The starting design was an 86-residue minibinder modelled against a DUF5615 domain-containing protein from the Terrabacteria group. It sat with its first strand paired to a target strand and its second helix laid across a neighbouring, largely hydrophobic surface. All structures and binding effects described here were computed, and none was measured experimentally.

Target sequence: MKFLGDMGISPRTIALLREQGYDAIHLIEENLEKMTDQNILDKARQEERILLTVDLDFAQLLAISGDSLPSVILS

Starting sequence: SNTQVVIIPDDGVIPVWIAELKPDGRIEVRSFTPTEEELRRMKANAQRMLAKIAGEDDPRLKFKYELRLAIADAALIMLAEWRAQQ

A model of the two together, with the target as the first chain:
């Protein structure tokens, strides 16, 4: 499993995930500090990374772009 | 399939958002709000299941528990970091 941390996530969180054996990167490590919210989601999807954030705007962006039905759908 | 998970810890609660691209092109989004105790059980159960199925050829089942373990590990770290800042 792979992770991507946005600018709201401590680089220490990413370092701790690496110590547990995960492939984890922080946006600052790739000089992507100014990436837009949509581009961050696109990067996480394209690279098959789990996005870590504290920004509620990502949760809203996912909810708007997802199924409008009020159900939780399990994979 | 592409799965994206957004983990947003807030006030000791960790909402987790999972987006899955289905074979028909739909994006399905689900959310749940595990407690720390539920995260620890989720981690322990995922570890137990991954050990049990290690010799099996079931990549979908392996992915399921690898994902649950990764979510639990990340959520527990983020919760601990959030608490250290309070």
């Amino acid at each position: 499993m792979k992770f991507l941390g946005d600018m709201g996530i401590s680089p220490r969180t990413i370092a701790l995930l690496r110590e547990q054996g995960y492939d984890a990167i922080h946006l600052i490590e790739e000089n992507l500090e100014k990436m837009t919210d949509q581009n961050i989601l696109d990067k996480a999807r394209q690279e098959e990374r789990i996005l870590l954030t504290v920004d509620l705007d990502f949760a809203q962006l996912l909810a708007i772009s997802g199924d409008s039905l009020p159900s939780v759908i399990l994979s | 399939s592409n799965t994206q998970v957004v983990i947003i810890p807030d006030d000791g609660v960790i909402p987790v958002w999972i987006a899955e691209l289905k074979p028909d092109g739909r994006i399905e989004v689900r959310s749940f709000t595990p407690t720390e105790e539920e995260l620890r059980r989720m981690k322990a159960n995922a570890q137990r299941m991954l050990a049990k199925i290690a010799g099996e050829d079931d990549p979908r089942l392996k992915f399921k528990y690898e994902l649950r373990l990764a979510i639990a590990d990340a959520a527990l770290i983020m919760l601990a970091e959030w608490r250290a800042q309070q």

Along the binder's first strand, Val5 and Ile7 formed backbone hydrogen bonds with target Leu51 and Thr53 while resting against Ile50 and Leu52. On its second helix, Ala70, Ala74 and Ile77 covered target Met1, Phe3, Leu16 and Leu17. Binder Asp73 hydrogen-bonded to target Tyr22, and binder Glu81 formed a salt bridge with target Arg12. Every mutation was made in the binder, on the best design so far, termed the parent, which was replaced only when a variant improved on it.

Set against the starting design, the variant carrying p.Glu28Lys, p.Asp73Met and p.Glu81Leu had far inferior predicted binding. No reliable pose emerged. Position 28 had lain outside the interface, so removal of the helix carboxylates facing target Tyr22 and Arg12 was the likelier cause.

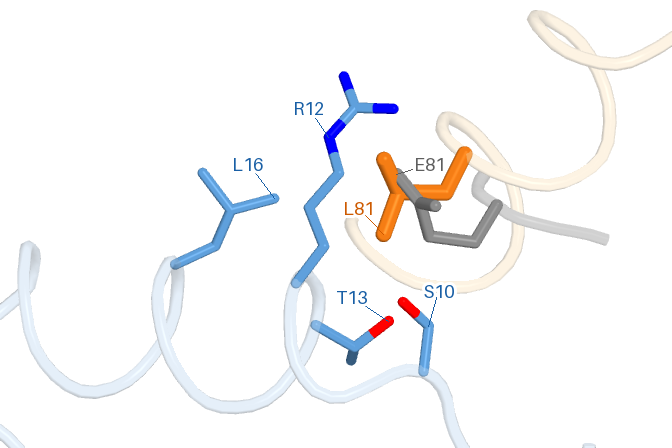
The p.Glu81Leu site near target Arg12 and Leu16, with the old side chain in gray, the new one in orange and target residues in blue. In every panel, a dashed line is a polar contact in that particular model; the text goes by what most predictions agree on, which may be fewer bonds.

In simulations, the variant with p.Ile7Tyr, p.Trp17Leu and p.Arg30Leu was predicted to bind about as favorably as the parent. The binder shifted, Tyr7 gave up target Leu52 and Thr53, and Leu17 no longer reached target Ala59. The contacts did not explain why these losses cost so little.

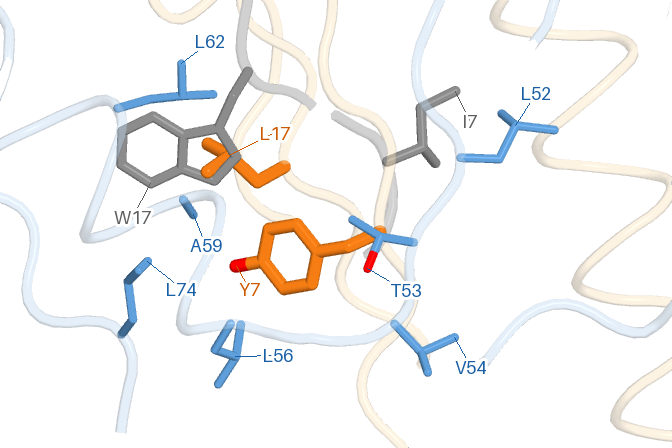
The p.Ile7Tyr and p.Trp17Leu sites with target Leu52, Thr53 and Ala59.

When the binder acquired p.Ala70Lys and p.Asp73Glu, the complex was predicted to be far less stable, and the binder could not be placed with confidence. A long, charged lysine probably suited the hydrophobic patch of target Met1, Phe3 and Tyr22 poorly, although lengthening the acid at 73 may also have disrupted its hydrogen bond.

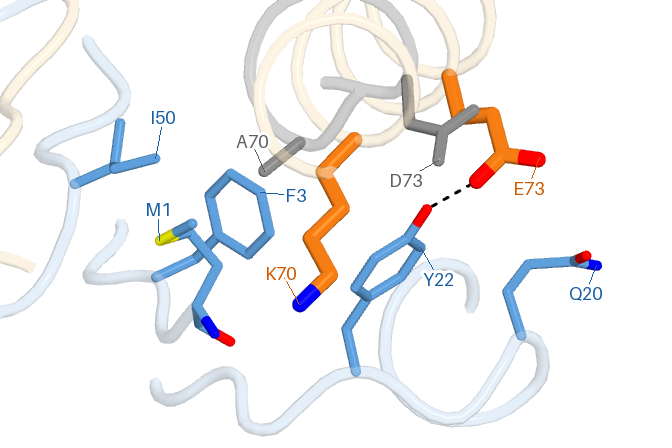
The p.Ala70Lys and p.Asp73Glu sites with target Met1, Phe3 and Tyr22.

For p.Gln4Asp, p.Pro15Lys and p.Glu66Gln, the prediction was much better binding, and this variant became the parent. On the first strand, Asp4 added a salt bridge to target Arg45. Gln66 settled against target Met1, while Lys15 only grazed target Leu56. The pose shifted, bringing binder Ser1 against target Glu48 and binder Ile7 against target Ile50. The new charge pair may have helped, but its effect was not isolated.

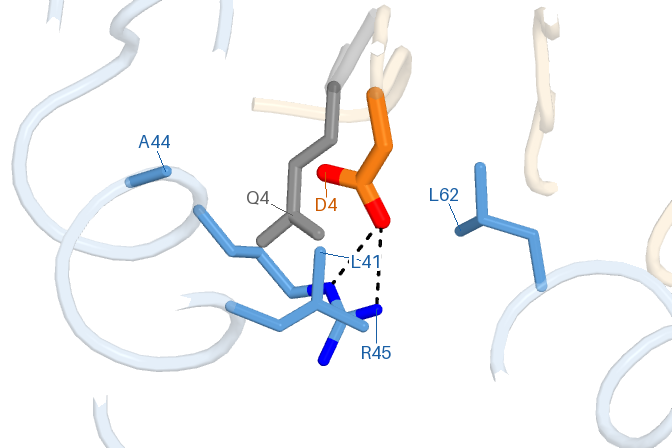
The p.Gln4Asp site with target Leu41 and Arg45.

The combination of p.Val5Phe, p.Ala74Ile and p.Glu81Gln severely hurt predicted binding. Phe5 paired with the backbone of target Val72 to Leu74 instead of Leu51, Ile74 reached target Leu52, and Gln81 lacked the salt bridge. Added bulk at 5 or 74 may have displaced the binder's strand.

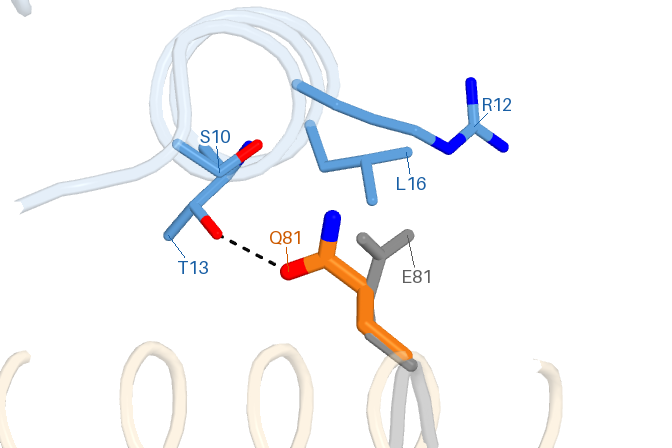
The p.Glu81Gln site with target Arg12 and Thr13, the old binder superimposed on the new pose.

For this binder, p.Trp17Val, p.Gly25Leu and p.Val29Ile were computed to be binding-neutral. Positions 17 and 29, on the second and third strands, lost contact with target Ala59 and Leu62, suggesting that these outer contacts contributed little.

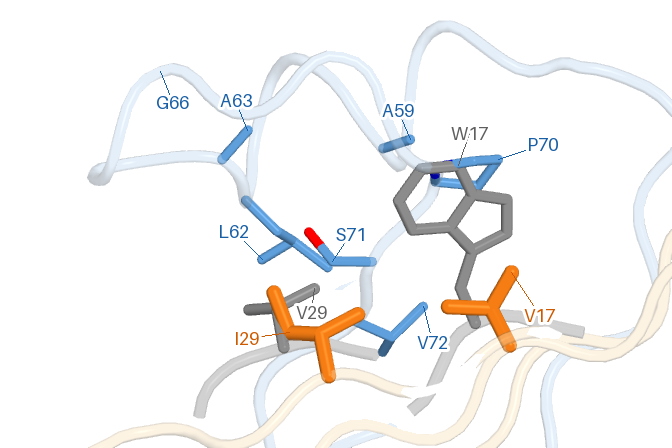
The p.Val29Ile and p.Trp17Val sites with target Ala59 and Leu62.

Compared with the parent, the p.Ile8Gln and p.Leu21Tyr variant was indistinguishable in predicted binding. In a shifted pose, Gln8 exchanged packing against target Thr53 and Leu56 for a hydrogen bond to the Val54 backbone, perhaps an even trade. Tyr21 merely brushed target Arg45.

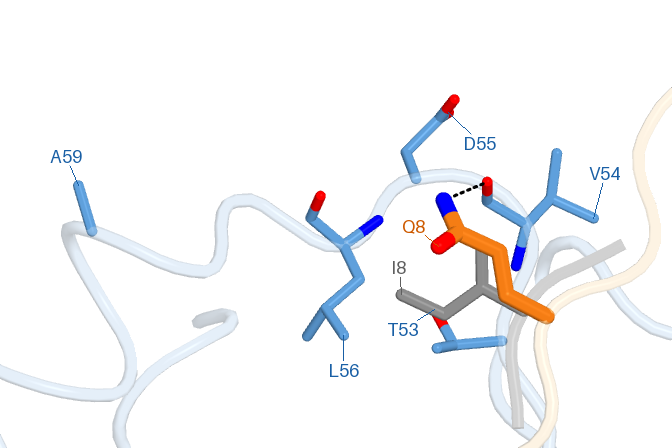
The p.Ile8Gln site with target Thr53, Val54 and Leu56.

The variant with p.Trp17His and p.Ala74Ile was predicted to bind less favorably than the parent. His17 met target Leu56 in place of Ala59, and Ile74 again reached target Leu52. As in the earlier Ile74 variant, the binder moved and its N-terminal end left target Arg45 and Glu48, hinting that a branched side chain here wedged the partners apart.

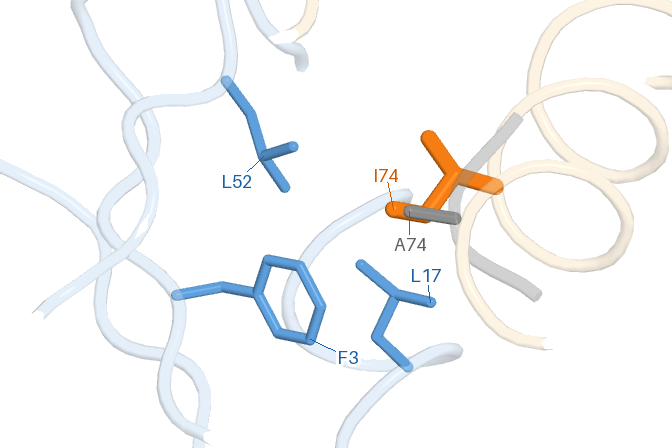
The p.Ala74Ile site with target Phe3, Leu17 and Leu52.

With p.Trp17Leu, p.Val29Ala and p.Met78Tyr, the complex was expected to be about as stable as before. The binder shifted, and Tyr78 on the helix lost target Leu52. Leu17 spread across target Ala59, Leu62 and Ile64, hydrophobic packing that may have compensated.

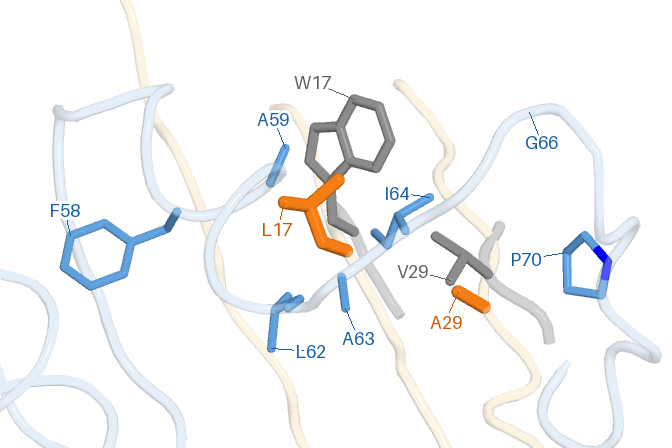
The p.Val29Ala and p.Trp17Leu sites with target Ala59, Leu62 and Ile64.

The computed verdict on p.Asp4Gln and p.Pro9Leu was better binding, and both were carried forward. The restored Gln4 gave up the salt bridge but stayed against target Arg45 and hydrogen-bonded to the Leu41 backbone. Leu9 formed a backbone hydrogen bond with target Thr53, and binder Asp10 came to rest on target Leu56. Because proline lacks an amide hydrogen, replacing it plausibly extended the strand pairing, though neither mutation was tested alone.

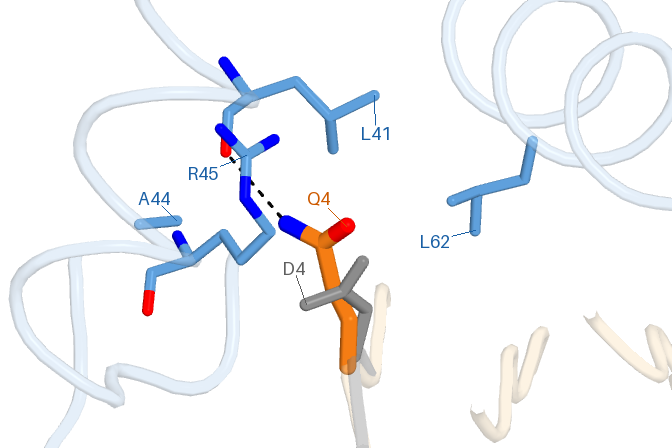
The p.Asp4Gln site with target Leu41 and Arg45.

Together, p.Leu69Ala, p.Ala70Val and p.Asp73Ala hurt predicted binding. Val70 kept its predecessor's contacts, but Ala73 could not hydrogen-bond to target Tyr22, and binder Ala74 withdrew from target Leu17 and Leu52. The helix appeared to sit less snugly.

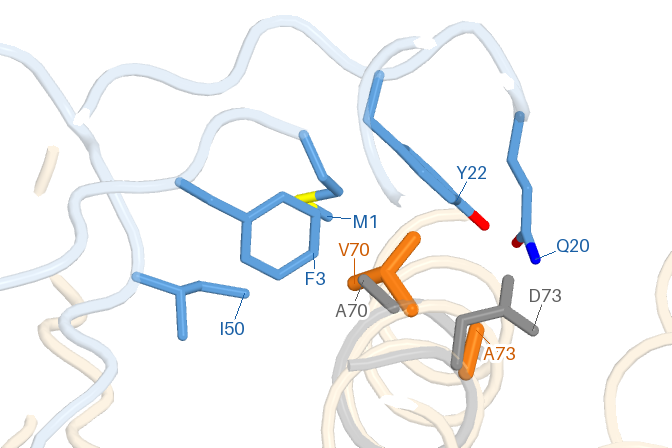
The p.Ala70Val and p.Asp73Ala sites with target Met1 and Tyr22.

In this binder, p.Ile7Asn and p.Ala70Leu greatly hindered modelled binding. Asn7 lost both the packing against target Ile50 and Leu52 and the backbone bonds to Leu51 and Thr53. Leu70 reached target Phe3 as the pose shifted. A polar amide was probably a poor match for the aliphatic strand surface, although bulk at 70 could also have contributed.

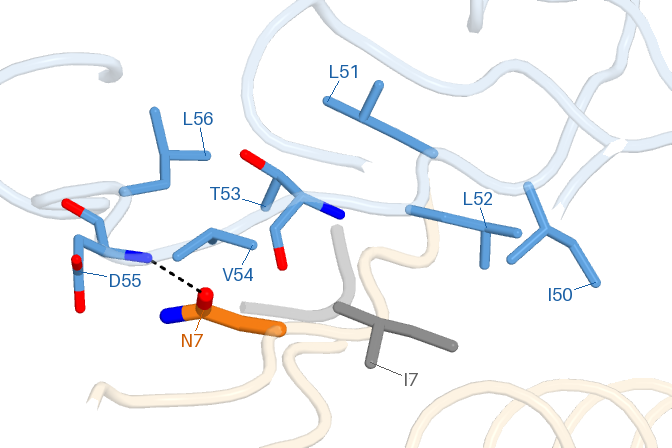
The p.Ile7Asn site with target Ile50, Leu52 and Thr53.

Set beside the parent, the p.Gln4Ser and p.Ile77Met variant showed comparable predicted binding. Met77 covered target Thr13, Leu16 and Leu17 as isoleucine had. The shorter Ser4 lost the bond to target Leu41 and scarcely reached Arg45, suggesting that neither contact was essential.

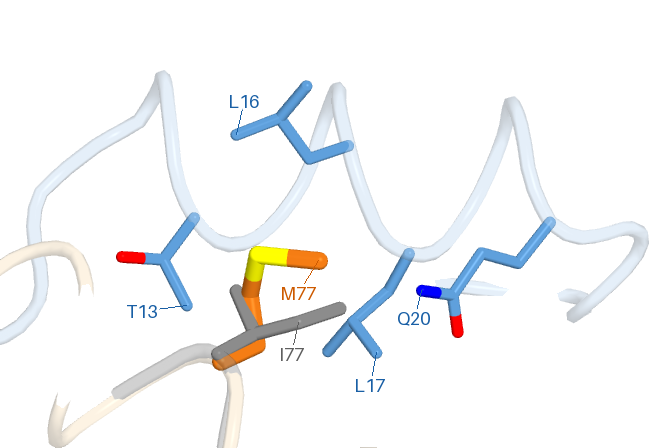
The p.Ile77Met site with target Thr13, Leu16 and Leu17.

In simulations, the p.Ser1Glu and p.Ile7Phe variant was predicted to bind far less favorably. Glu1 lost the backbone hydrogen bond to target Glu48, possibly through repulsion between like charges. Phe7 retained the strand contacts, but binder Ala74 lost target Leu52. Since tyrosine had been tolerated at 7 in an earlier parent, ring size alone was an incomplete explanation.

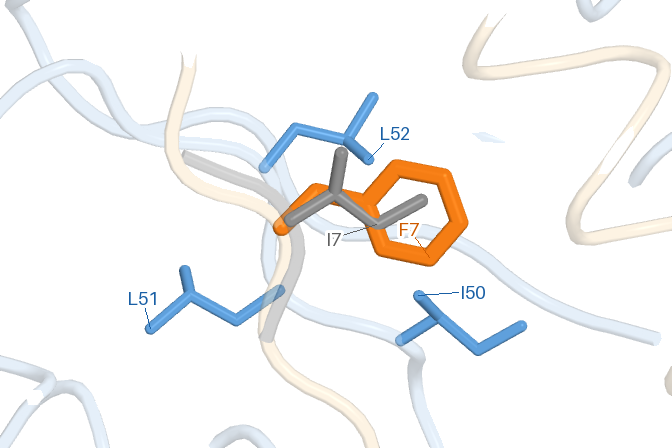
The p.Ile7Phe site with target Ile50, Leu51 and Leu52.

Once the binder acquired p.Val5Met, p.Lys15Ser and p.Glu81Ile, the modelled complex was about as stable as before. Met5 preserved the strand pairing, and Ser15 lay clear of the target. Ile81 still lay against target Arg12 and Leu16, implying that nonpolar packing could stand in for the salt bridge.

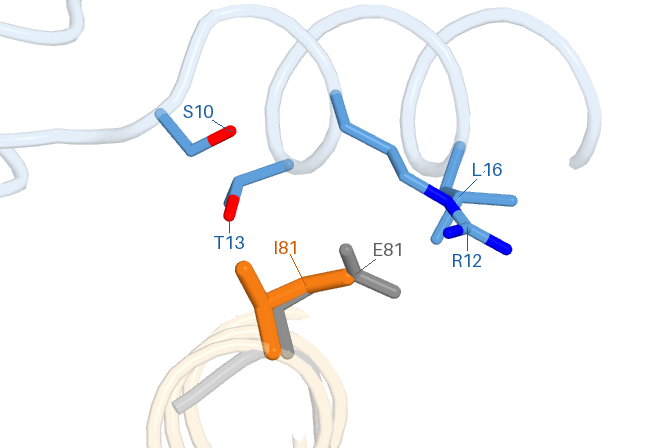
The p.Glu81Ile site with target Arg12 and Leu16.

For p.Asp10Tyr and p.Phe63Arg, the prediction was essentially no change. Tyr10 stayed on target Leu56 and Arg63 on target Met1, so both positions seemed to accept very different chemistry.

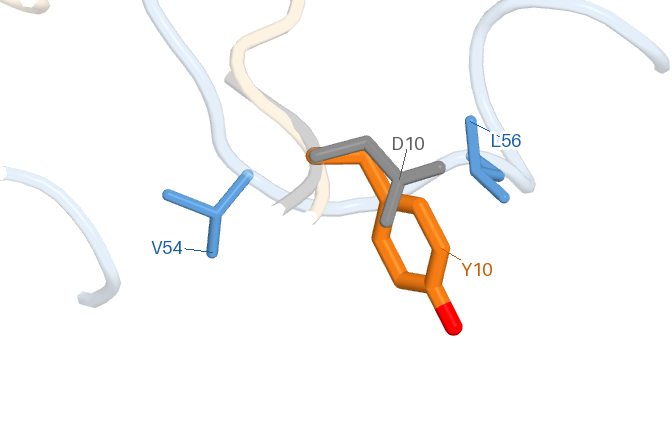
The p.Asp10Tyr site with target Val54 and Leu56.

The pairing of p.Ala19Phe with p.Ile27Leu hurt computed binding. Phe19, on the second strand, engaged target Leu62, while binder Val6 and Val29 lost it. Leu27 moved from target Ser65 and Gly66 to Leu69. The new ring may have displaced more useful packing than it supplied.

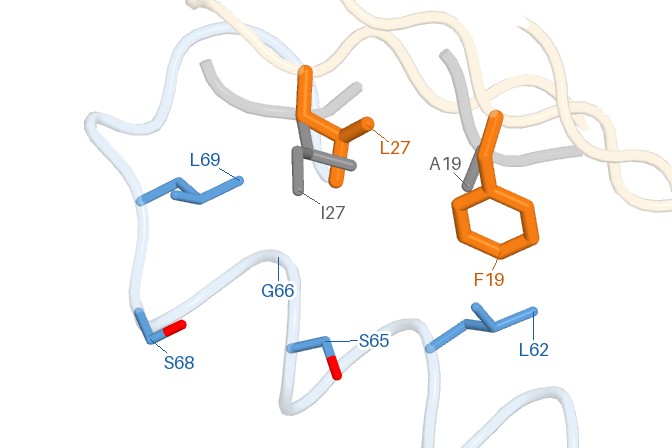
The p.Ile27Leu and p.Ala19Phe sites with target Leu62, Ser65, Gly66 and Leu69.

For this binder, p.Val29Ile and p.Ile77Lys were predicted to be neutral. Ile29 kept target Gly66 but lost Leu62. Lys77 lay along target Leu16 and Leu17 and hydrogen-bonded to Gln20, its aliphatic stem apparently substituting for isoleucine.

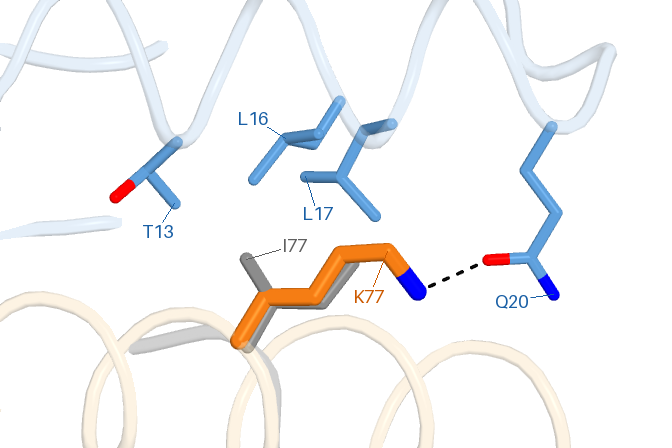
The p.Ile77Lys site with target Leu16, Leu17 and Gln20.

Against the parent, the p.Val5Asn and p.Ile8Tyr variant had inferior predicted binding. Asn5 kept the strand pairing but placed a polar group against target Ile50. Tyr8 exchanged target Ala59 for Asp55, and binder Asp10 and Ala74 lost target Leu56 and Leu52, respectively. Either polarity at 5 or bulk at 8 could have been responsible.

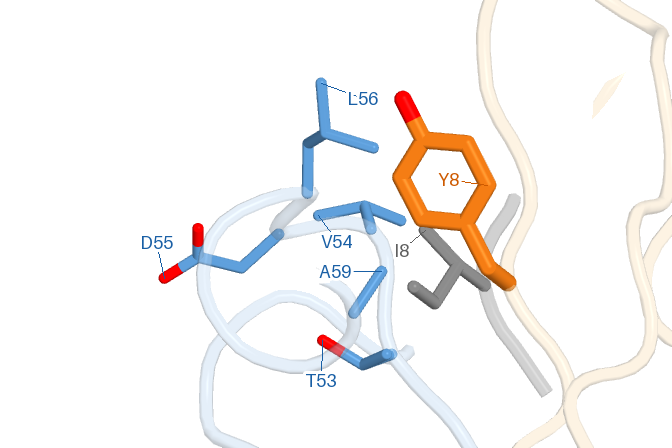
The p.Ile8Tyr site with target Asp55, Leu56 and Ala59.

The best design overall carried p.Pro9Leu, p.Pro15Lys and p.Glu66Gln, with position 4 returned to glutamine. Its interface was modelled with confidence, and its predicted binding was far better than that of the starting design.

Final sequence: SNTQVVIILDDGVIKVWIAELKPDGRIEVRSFTPTEEELRRMKANAQRMLAKIAGEDDPRLKFKYQLRLAIADAALIMLAEWRAQQ

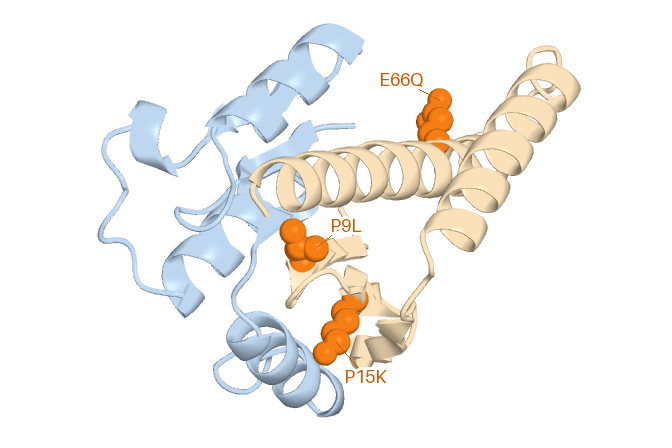
The final complex, with the target in pale blue, the binder in pale orange and side chains that differ from the start as orange spheres.

Taken together, the predictions favored a binder that paired its first strand with target Leu51 to Thr53 and covered the adjoining hydrophobic face with a helix, although the role of each position was inferred from combined mutations. On the binder's strand, they favored valine or methionine at 5, isoleucine at 7 and a residue with a free backbone amide, such as leucine, at 9, with serine at 1 beside target Glu48. On its helix, they favored alanine at 70 and 74, aspartate at 73 for target Tyr22, and a side chain at 77 with enough aliphatic length to cover target Leu16 and Leu17. Binder positions 4, 10, 17, 29 and 63 were more permissive, and the salt bridges to target Arg12 and Arg45 appeared dispensable. The changes to avoid were those that accompanied poorer predicted binding: larger residues at 70 or 74, replacement of Asp73, asparagine at 5 or 7, glutamate at 1 combined with phenylalanine at 7, and aromatic bulk at 5, 8 or 19.